Researcher: One tyrosine catches my eye, the only one among the residues of this site. It sits on a strand, just before a short loop of glycine, threonines and alanine. The target is a mannan-binding lectin from Gadoidei, the cod-like fishes, perhaps one domain of it, and the binder is a nanobody. Each chain is numbered sequentially from its first residue.
Target sequence: MNKNSISTNEEMLHGEFLKSLNGNYRAVFQIDSNLVIYGTTALWHTDTAQTTGVRLVLQDDGNLVMVTHKKSIVWNTETKDKQVSQRMRLTLTDAGYLEITRDGEKIWTSENSKGTKP
Starting nanobody, the first parent sequence: EVQLVESGGGLVQPGGSLRLSCAASGRTFSTAAMAWFRQAPGQEREFVAGIIWFIDMTLYADSVRGRFTNSRDNSKNTLYLQMNSLRAEDTAVYYCAAQVNALRGLVNNPSVYDYWGQGTLVTVSS

This is the structural model for those sequences.
């Protein structure tokens, strides 16, 4: 898998990763359920290791959620909106951070957020 | 059981080079990550460099970036550390570590590694 992004309602499963276009970064949804951005070192993570999250989903309501088999949320970006969008995108940038855009507009970045564990 | 055997340490002058090797042997497992750590007397064990196997990604501590190169030989399940432009502060015992089966925690965290070698001494001195 060599893509740098996922789109509306797409998901990542354990072991899947995004790769930045310049090749310098990986965002890995690890088997321990942690989501980690690796560059020259581990740069950022959700701190969800050893939780029961099994899917990371970019929802059309704007929220990026990590959920269990029973659909309980173990982590999310808290970017839910009342209006849905079919133009959601989660991108691992060439600067080494994750970014969510809604209809082309940046609404969240890992540069200034660790997300929320409810 | 996995065994890790480091080699290649020794005495070298500042500005010199050394190449460390870490050979992994034992029962057949999927290697998830391998890394080099080092420990100087009176110091905590510090991350040097690592490789996440399945995504082919190499990571480096800031103190060694540009001077050290991590590489691997999948056919021999061996990790190499090419150390160039060595400095006195690089003097330490260098340890190889491995995670098997699944990637866990953060690769630069020593507590997540399942197996450790016995270490090889690198001394950088005039």
């Amino acid at each position: 898998m060599n893509k740098n992004s996922i789109s509306t309602n797409e998901e990542m499963l354990h072991g899947e990763f995004l790769k930045s276009l310049n090749g310098n970064y990986r965002a890995v949804f690890q088997i321990d359920s942690n989501l980690v951005i690796y560059g020259t070192t581990a740069l950022w993570h959700t701190d969800t290791a050893q939780t029961t999250g099994v899917r990371l989903v970019l929802q059309d309501d704007g929220n990026l959620v990590m959920v269990t088999h029973k659909k309980s949320i173990v982590w999310n970006t808290e970017t839910k909106d009342k209006q849905v969008s079919q133009r959601m995108r989660l991108t691992l940038t060439d600067a080494g951070y994750l970014e969510i855009t809604r209809d082309g507009e940046k609404i969240w970045t890992s540069e200034n957020s660790k997300g929320t564990k409810p | 059981e996995v065994q890790l055997v480091e080699s290649g340490g020794g005495l070298v002058q500042p500005g010199g080079s050394l190449r460390l090797s870490c050979a992994a042997s034992g029962r057949t497992f999927s290697t998830a990550a391998m890394a080099w750590f080092r420990q100087a007397p009176g110091q905590e064990r510090e991350f040097v460099a690592g490789i996440i196997w399945f995504i082919d990604m190499t990571l480096y501590a800031d103190s060694v970036r540009g001077r050290f190169t991590n590489s691997r030989d999948n056919s021999k399940n061996t990790l190499y550390l090419q150390m160039n432009s060595l400095r006195a502060e690089d003097t330490a015992v260098y340890y190889c570590a491995a995670q098997v089966n699944a990637l866990r925690g953060l690769v630069n965290n020593p507590s997540v590694y399942d197996y450790w070698g016995q270490g090889t001494l690198v001394t950088v001195s005039s």

Modeller: That tyrosine is Tyr38, and the loop runs from Gly39 to Ala42. Nearby strands add Phe17, Val28, Val36 and His45, so the surface mixes greasy patches with exposed backbone. Every structure and every binding effect here is computed, not measured; whether any design really binds is unknown. The starting design also lacks a reliable predicted pose, so its contacts can't be read yet.

Researcher: Then start with the first candidate, I55P plus L59Y, both in CDR2. What do they do?

Modeller: Neither Ile55 nor Leu59 has a dependable position in the parent sequence, so no old contacts can be named. The pair is predicted to be harmful, and the parent sequence stays unchanged. The new Pro55 and Tyr59 are no better placed. Proline stiffens a backbone, which may disturb the loop, but the two effects can't be separated.

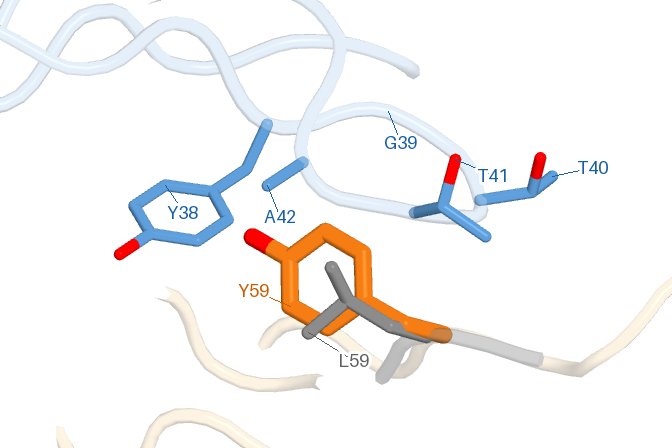
L59Y, with the old leucine in gray, the new tyrosine in orange and the target's Tyr38, Gly39, Thr40, Thr41 and Ala42 in blue. Only one of the repeated predictions is pictured each time, with dashes for its possible hydrogen bonds; a bond that most other predictions lack is treated as absent in the text.

Researcher: The next candidate joins M57Y in CDR2 with R104H in CDR3. Does either old side chain have a known partner?

Modeller: Not yet, because the pose is still unreliable. This candidate, too, is predicted to be harmful and is not carried forward. Tyr57 and His104 also lack a trustworthy position, so the contacts offer no explanation.

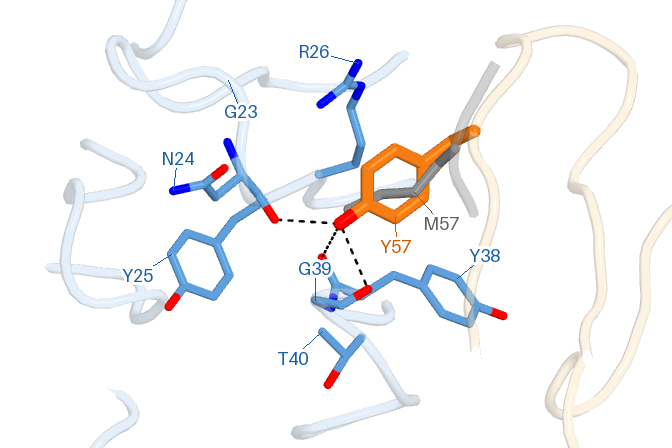
M57Y beside the target's Asn24, Tyr25, Arg26, Tyr38 and Gly39.

Researcher: What about L59R alone, which puts a positive charge where the nonpolar leucine was?

Modeller: Leu59 still has no readable contacts to lose. Even so, the mutation is predicted to be harmful, and the parent sequence keeps its leucine. Arg59 can't be placed with confidence either. One possible reason is that a charged side chain suits this spot less well than a greasy one.

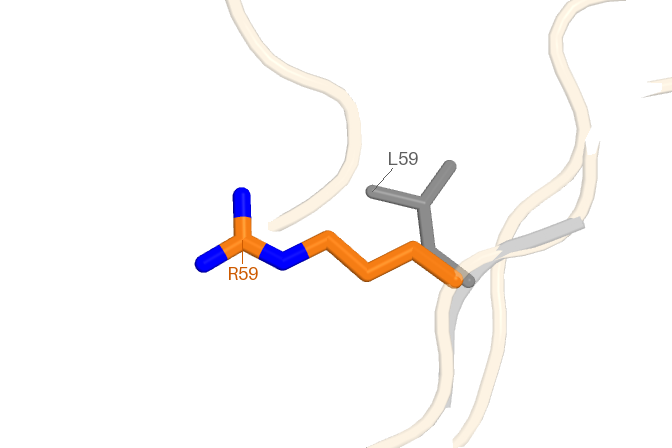
L59R, with the old binder laid onto the new pose and no target residue close enough to draw.

Researcher: Now W53Y, again in CDR2. It trades one aromatic side chain for a smaller one. What follows?

Modeller: Trp53 has no dependable contacts beforehand. The change is predicted to be strongly helpful, so Tyr53 enters the parent sequence. Yet Tyr53 itself makes no steady contact with the target. The benefit may be indirect, but the contacts don't show how.

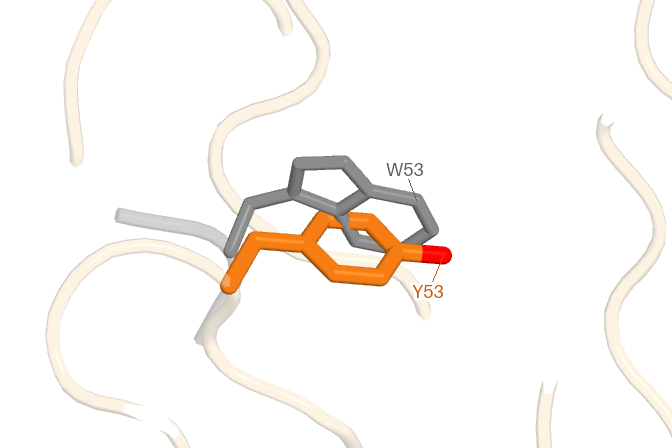
W53Y, with no target residue close enough to draw.

Researcher: With Tyr53 in place, the candidate is A102G in CDR3. What does Ala102 do?

Modeller: Its small side chain rests against the target's Ile31. Replacing it is predicted to be helpful, and Gly102 joins the parent sequence. The glycine only grazes Ile31, while the binder's Arg104 now packs there instead. Perhaps the smaller residue makes room for the arginine.

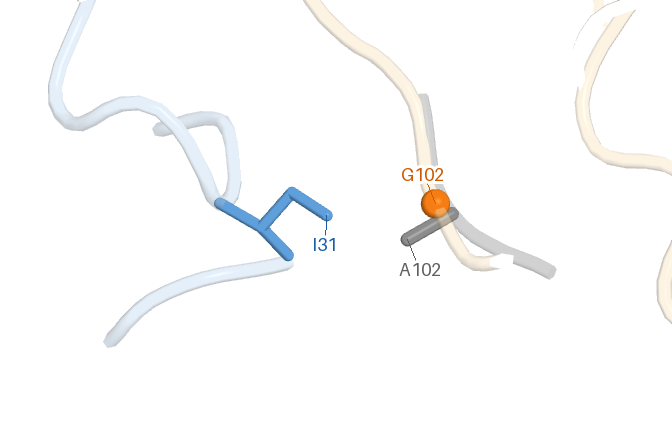
A102G next to the target's Ile31.

Researcher: Next come F29S in CDR1 and L106P in CDR3, together. Which of the old residues matters at the interface?

Modeller: Phe29 has no steady contact, whereas Leu106 packs against Val36 and His45. The double change is predicted to be strongly harmful, and neither mutation is kept. Ser29 and Pro106 both lose any reliable placement. Proline's rigidity may not suit this stretch of CDR3, though the pairing leaves the blame unassigned.

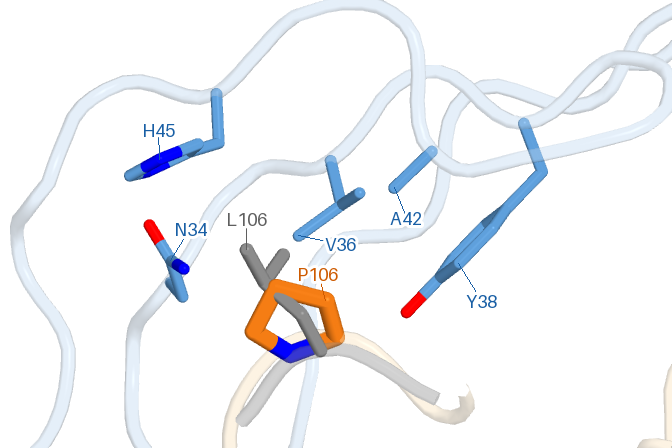
L106P near the target's Asn34, Val36, Tyr38, Ala42 and His45.

Researcher: T58S is a gentler candidate: a CDR2 threonine gives up one methyl group. Does the target notice?

Modeller: Thr58 only brushes Gly39. The mutation is predicted to be harmless, with no real change either way, and the parent sequence retains threonine. Ser58 makes the same light contact, which fits two small side chains that both carry a hydroxyl.

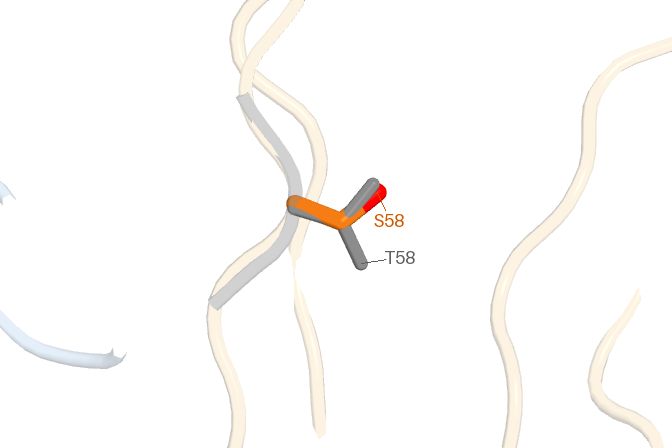
T58S, with no target residue close enough to draw.

Researcher: Back to position 59 with L59Q. Now that the pose is readable, what does the leucine touch?

Modeller: Leu59 packs on Tyr38, Thr40 and Thr41. Glutamine is predicted to be harmful here, so leucine stays. Gln59 keeps Tyr38 and Thr41, and its side chain hydrogen-bonds to the backbone of Gly39, Thr41 and Ala42. However, its packing on Thr40 goes, as does Met57's contact with Tyr38. The new polar bonds probably don't repay the lost nonpolar packing.

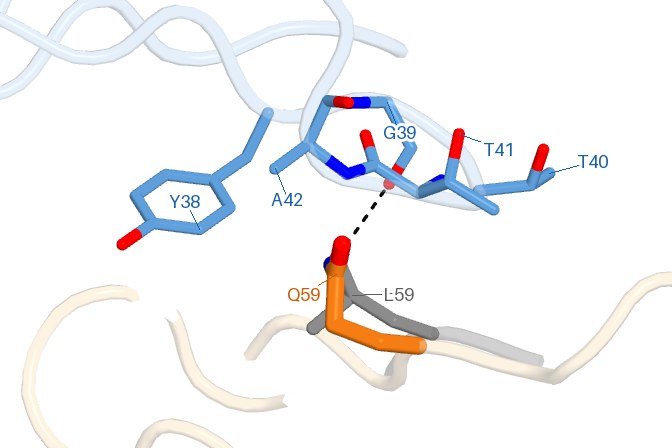
L59Q among the target's Tyr38, Gly39, Thr40, Thr41 and Ala42.

Researcher: The following candidate makes two greasy residues polar: F54H in CDR2 and V107E in CDR3. What do they start from?

Modeller: Phe54 packs on Phe17 and Val28, and Val107 on Tyr38. Together the mutations are predicted to be strongly helpful, and both enter the parent sequence. His54 still packs on Phe17, and its side chain hydrogen-bonds to the backbone of Gly15. Glu107 shifts to Thr41 and Ala42, with a side-chain hydrogen bond to Ala42's backbone. Those polar links to exposed backbone may be the gain, but the shares can't be divided.

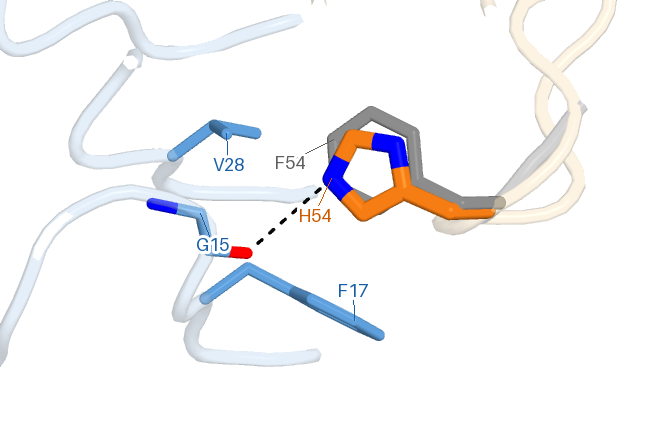
F54H facing the target's Gly15, Phe17 and Val28.

Researcher: L59V now keeps position 59 nonpolar but makes it smaller. Leu59 currently packs on Tyr38 and Thr40. Is the smaller residue enough?

Modeller: No: it is predicted to be strongly harmful, and Leu59 remains. Val59 packs on Thr40 and Thr41 but loses Tyr38, probably because it is shorter. Ile55 picks up Tyr38, and Arg65 swaps packing on Thr40 for a hydrogen bond to it. Meanwhile His54 moves its packing from Phe17 to Gly15.

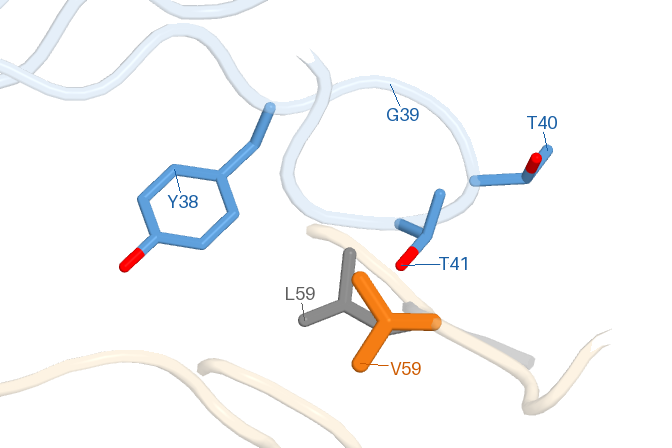
L59V by the target's Tyr38, Gly39, Thr40 and Thr41.

Researcher: F29S returns, this time with H54L. What is at stake?

Modeller: Phe29 still has no steady contact. His54 has its side-chain bond to Gly15's backbone and its packing on Phe17. The pair is predicted to be strongly harmful, so the parent sequence is unaltered. Leu54 merely grazes Gly15 and Phe17, and Ser29 touches nothing steadily. Ile55 gains Tyr38 and Leu103 gains a backbone-to-backbone bond with Ile31, but Arg65 loses Thr40. A leucine side chain can't form hydrogen bonds, a likely part of the loss.

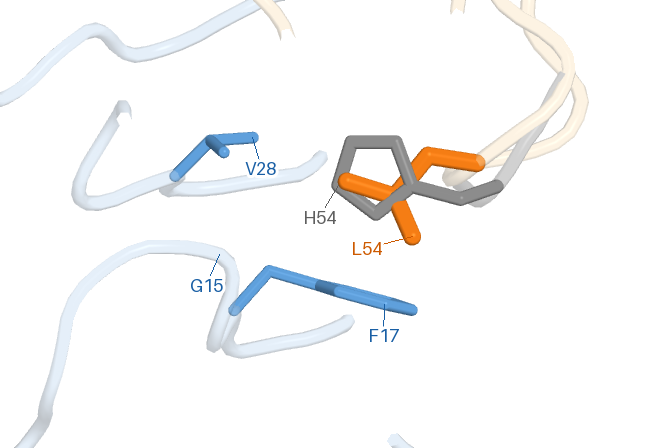
H54L near the target's Gly15, Phe17 and Val28.

Researcher: In CDR3, R104K comes with G105F. One keeps its positive charge; the other turns the smallest residue into a large aromatic. What do the originals hold?

Modeller: Arg104 packs on Ile31 and Asp32, while Gly105 uses its own backbone to hydrogen-bond with Gln30, Asp32 and Tyr38. The combination is predicted to be strongly harmful, and neither change is adopted. Lys104 keeps only Asp32. Phe105 packs on Val36, Ala42 and His45, but the backbone bonds disappear. Contacts from Arg65 to Thr40, Leu103 to Tyr38 and Leu106 to Val36 go too. The bulk of phenylalanine may push the loop out of place.

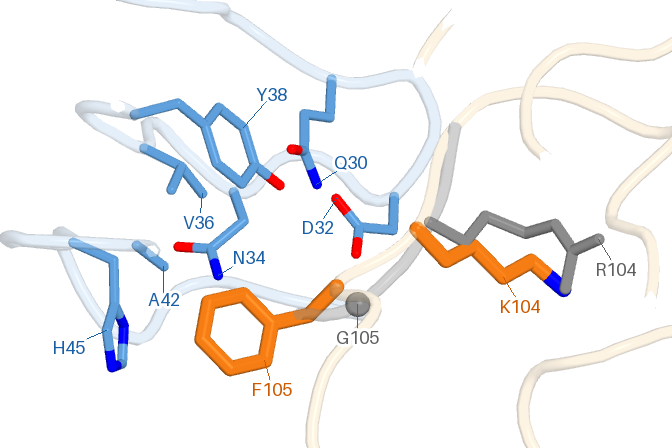
G105F and R104K around the target's Gln30, Asp32, Val36, Tyr38, Ala42 and His45.

Researcher: L103I is subtler, since the two side chains have the same atoms in a different arrangement. What does Leu103 reach?

Modeller: It packs on Gln30 and Tyr38. Even this mutation is predicted to be strongly harmful, so leucine holds its place. Ile103 keeps Gln30 and gains a backbone-to-backbone bond with Ile31, and Arg65 hydrogen-bonds to Thr40, but the packing on Tyr38 is lost. Side-chain shape, rather than greasiness, seems to matter here.

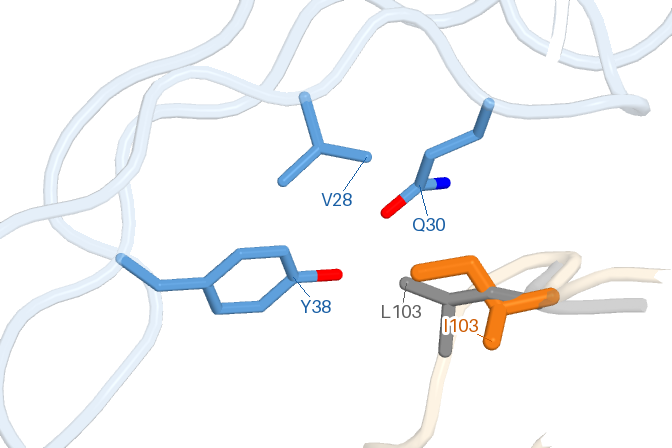
L103I beside the target's Val28, Gln30 and Tyr38.

Researcher: The next candidate has M57T in CDR2 and G105I in CDR3. What would they disturb?

Modeller: Met57 packs on Arg26 and Gly39, and Gly105 has its three backbone partners, Gln30, Asp32 and Tyr38. The pair is predicted to be strongly harmful and is left out of the parent sequence. Neither Thr57 nor Ile105 can be placed reliably. Added bulk at 105 is one plausible cause, the shorter side chain at 57 another.

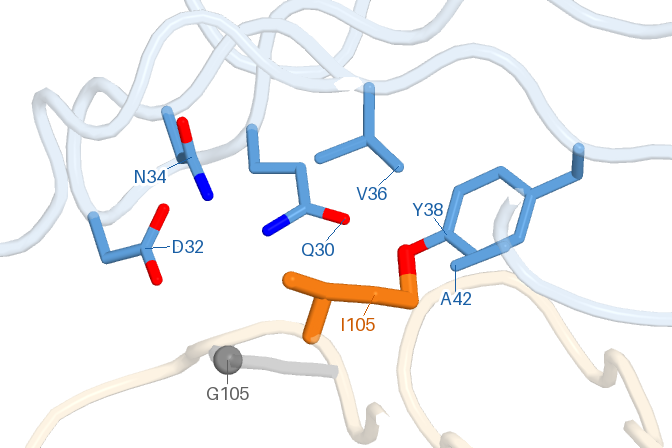
G105I near the target's Gln30, Asp32, Asn34, Val36, Tyr38 and Ala42.

Researcher: I52R puts a long, charged side chain in CDR2. Where does Ile52 sit?

Modeller: Against Tyr38. The mutation is predicted to be strongly harmful, and Ile52 stays. Arg52 still packs on that tyrosine, but Leu103 no longer does. The larger, charged side chain may be displacing its greasy neighbour.

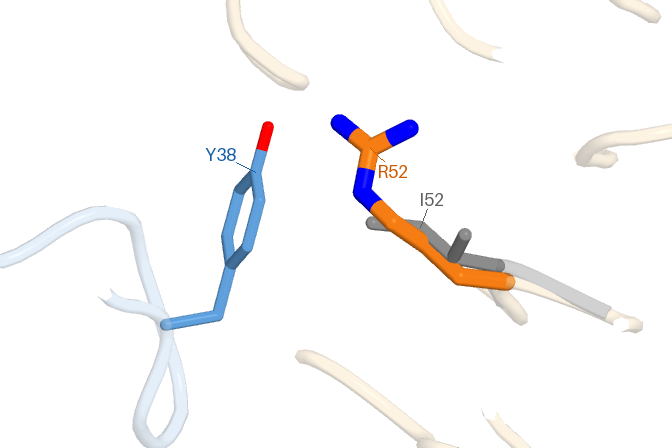
I52R against the target's Tyr38.

Researcher: D56H removes a negative charge from CDR2. What is Asp56 doing?

Modeller: Its backbone hydrogen-bonds to the target's Arg26. Histidine is predicted to be strongly harmful, so aspartate is retained. His56 has no trustworthy position. Losing a negative charge close to a positive arginine may contribute, although the recorded bond comes from the backbone, not the side chain.

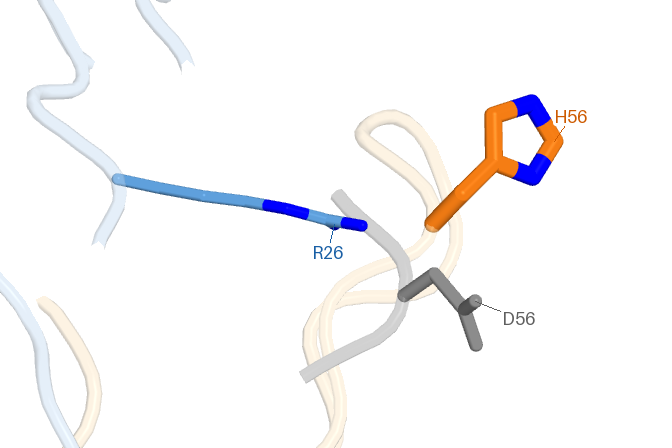
D56H by the target's Arg26.

Researcher: T58Y and G105S come as a pair. Serine is small, so could it pass for glycine?

Modeller: Gly105 holds its three backbone bonds, and Thr58 just grazes Gly39 and Thr40. The candidate is predicted to be strongly harmful, and the parent sequence doesn't change. Both new residues lack a dependable placement. The much larger tyrosine could be at fault, or the serine; nothing separates them.

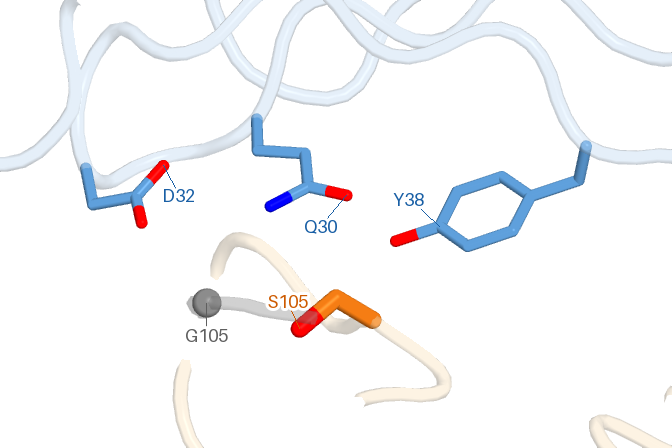
G105S laid onto the earlier design's pose, with the target's Gln30, Asp32 and Tyr38.

Researcher: And L59T, small and partly polar, in place of the leucine on Tyr38 and Thr40?

Modeller: This mutation is predicted to be strongly harmful as well, so Leu59 is kept. Thr59 packs on Thr40 and Thr41 but misses Tyr38, as a shorter side chain might. Ile55 reaches Tyr38 and Arg65 hydrogen-bonds to Thr40, yet His54 loses Phe17 and Glu107 loses Thr41.

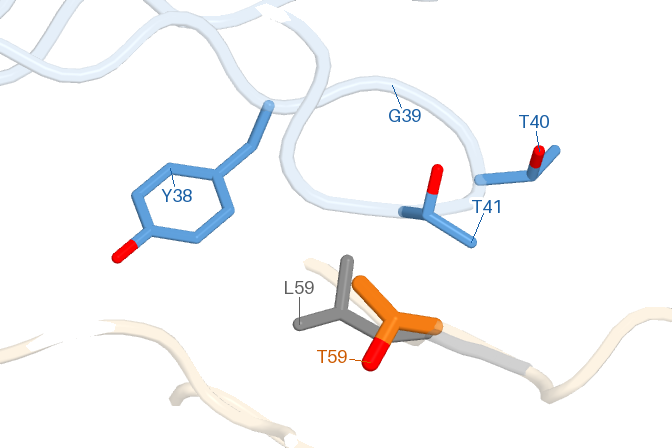
L59T beside the target's Tyr38, Gly39, Thr40 and Thr41.

Researcher: So which design stands as the overall best?

Modeller: The parent sequence carrying W53Y, A102G, F54H and V107E. It is predicted to be far better than the start, with a confident modelled interface.
Final sequence: EVQLVESGGGLVQPGGSLRLSCAASGRTFSTAAMAWFRQAPGQEREFVAGIIYHIDMTLYADSVRGRFTNSRDNSKNTLYLQMNSLRAEDTAVYYCAAQVNGLRGLENNPSVYDYWGQGTLVTVSS

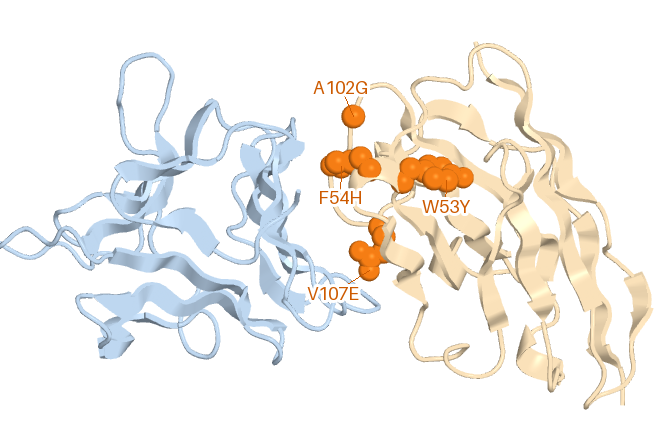
The whole final complex, with the target in pale blue, the binder in pale orange and the side chains that differ from the start as orange spheres.

Researcher: What does this target want from a binder, then?

Modeller: The predictions favor a greasy grip on Tyr38, from Ile52, Leu59 and Leu103. Position 59 is the best tested: tyrosine (alongside I55P), arginine, glutamine, valine and threonine all fare worse than leucine. Even isoleucine fails at 103.

Around that grip, polar groups should meet exposed backbone. His54 does so at Gly15 and Glu107 at Ala42, though they arrived together, so their separate worth is unknown. Asp56 is best left alone beside Arg26.

In CDR3, glycine at 105 looks valuable for its backbone bonds; phenylalanine, isoleucine and serine all fail there, but always with a second mutation. Arg104 against Ile31 and Asp32, Leu106 against Val36 and His45, and Met57 against Arg26 and Gly39 also look worth keeping, with the same doubt. Tyr53 and Gly102 help on their own, the former without a visible contact.

What to avoid is charge or lost reach at the Tyr38 positions, and proline at 55 or 106, where it appears only in losing pairs. Position 58 is more forgiving, at least of serine.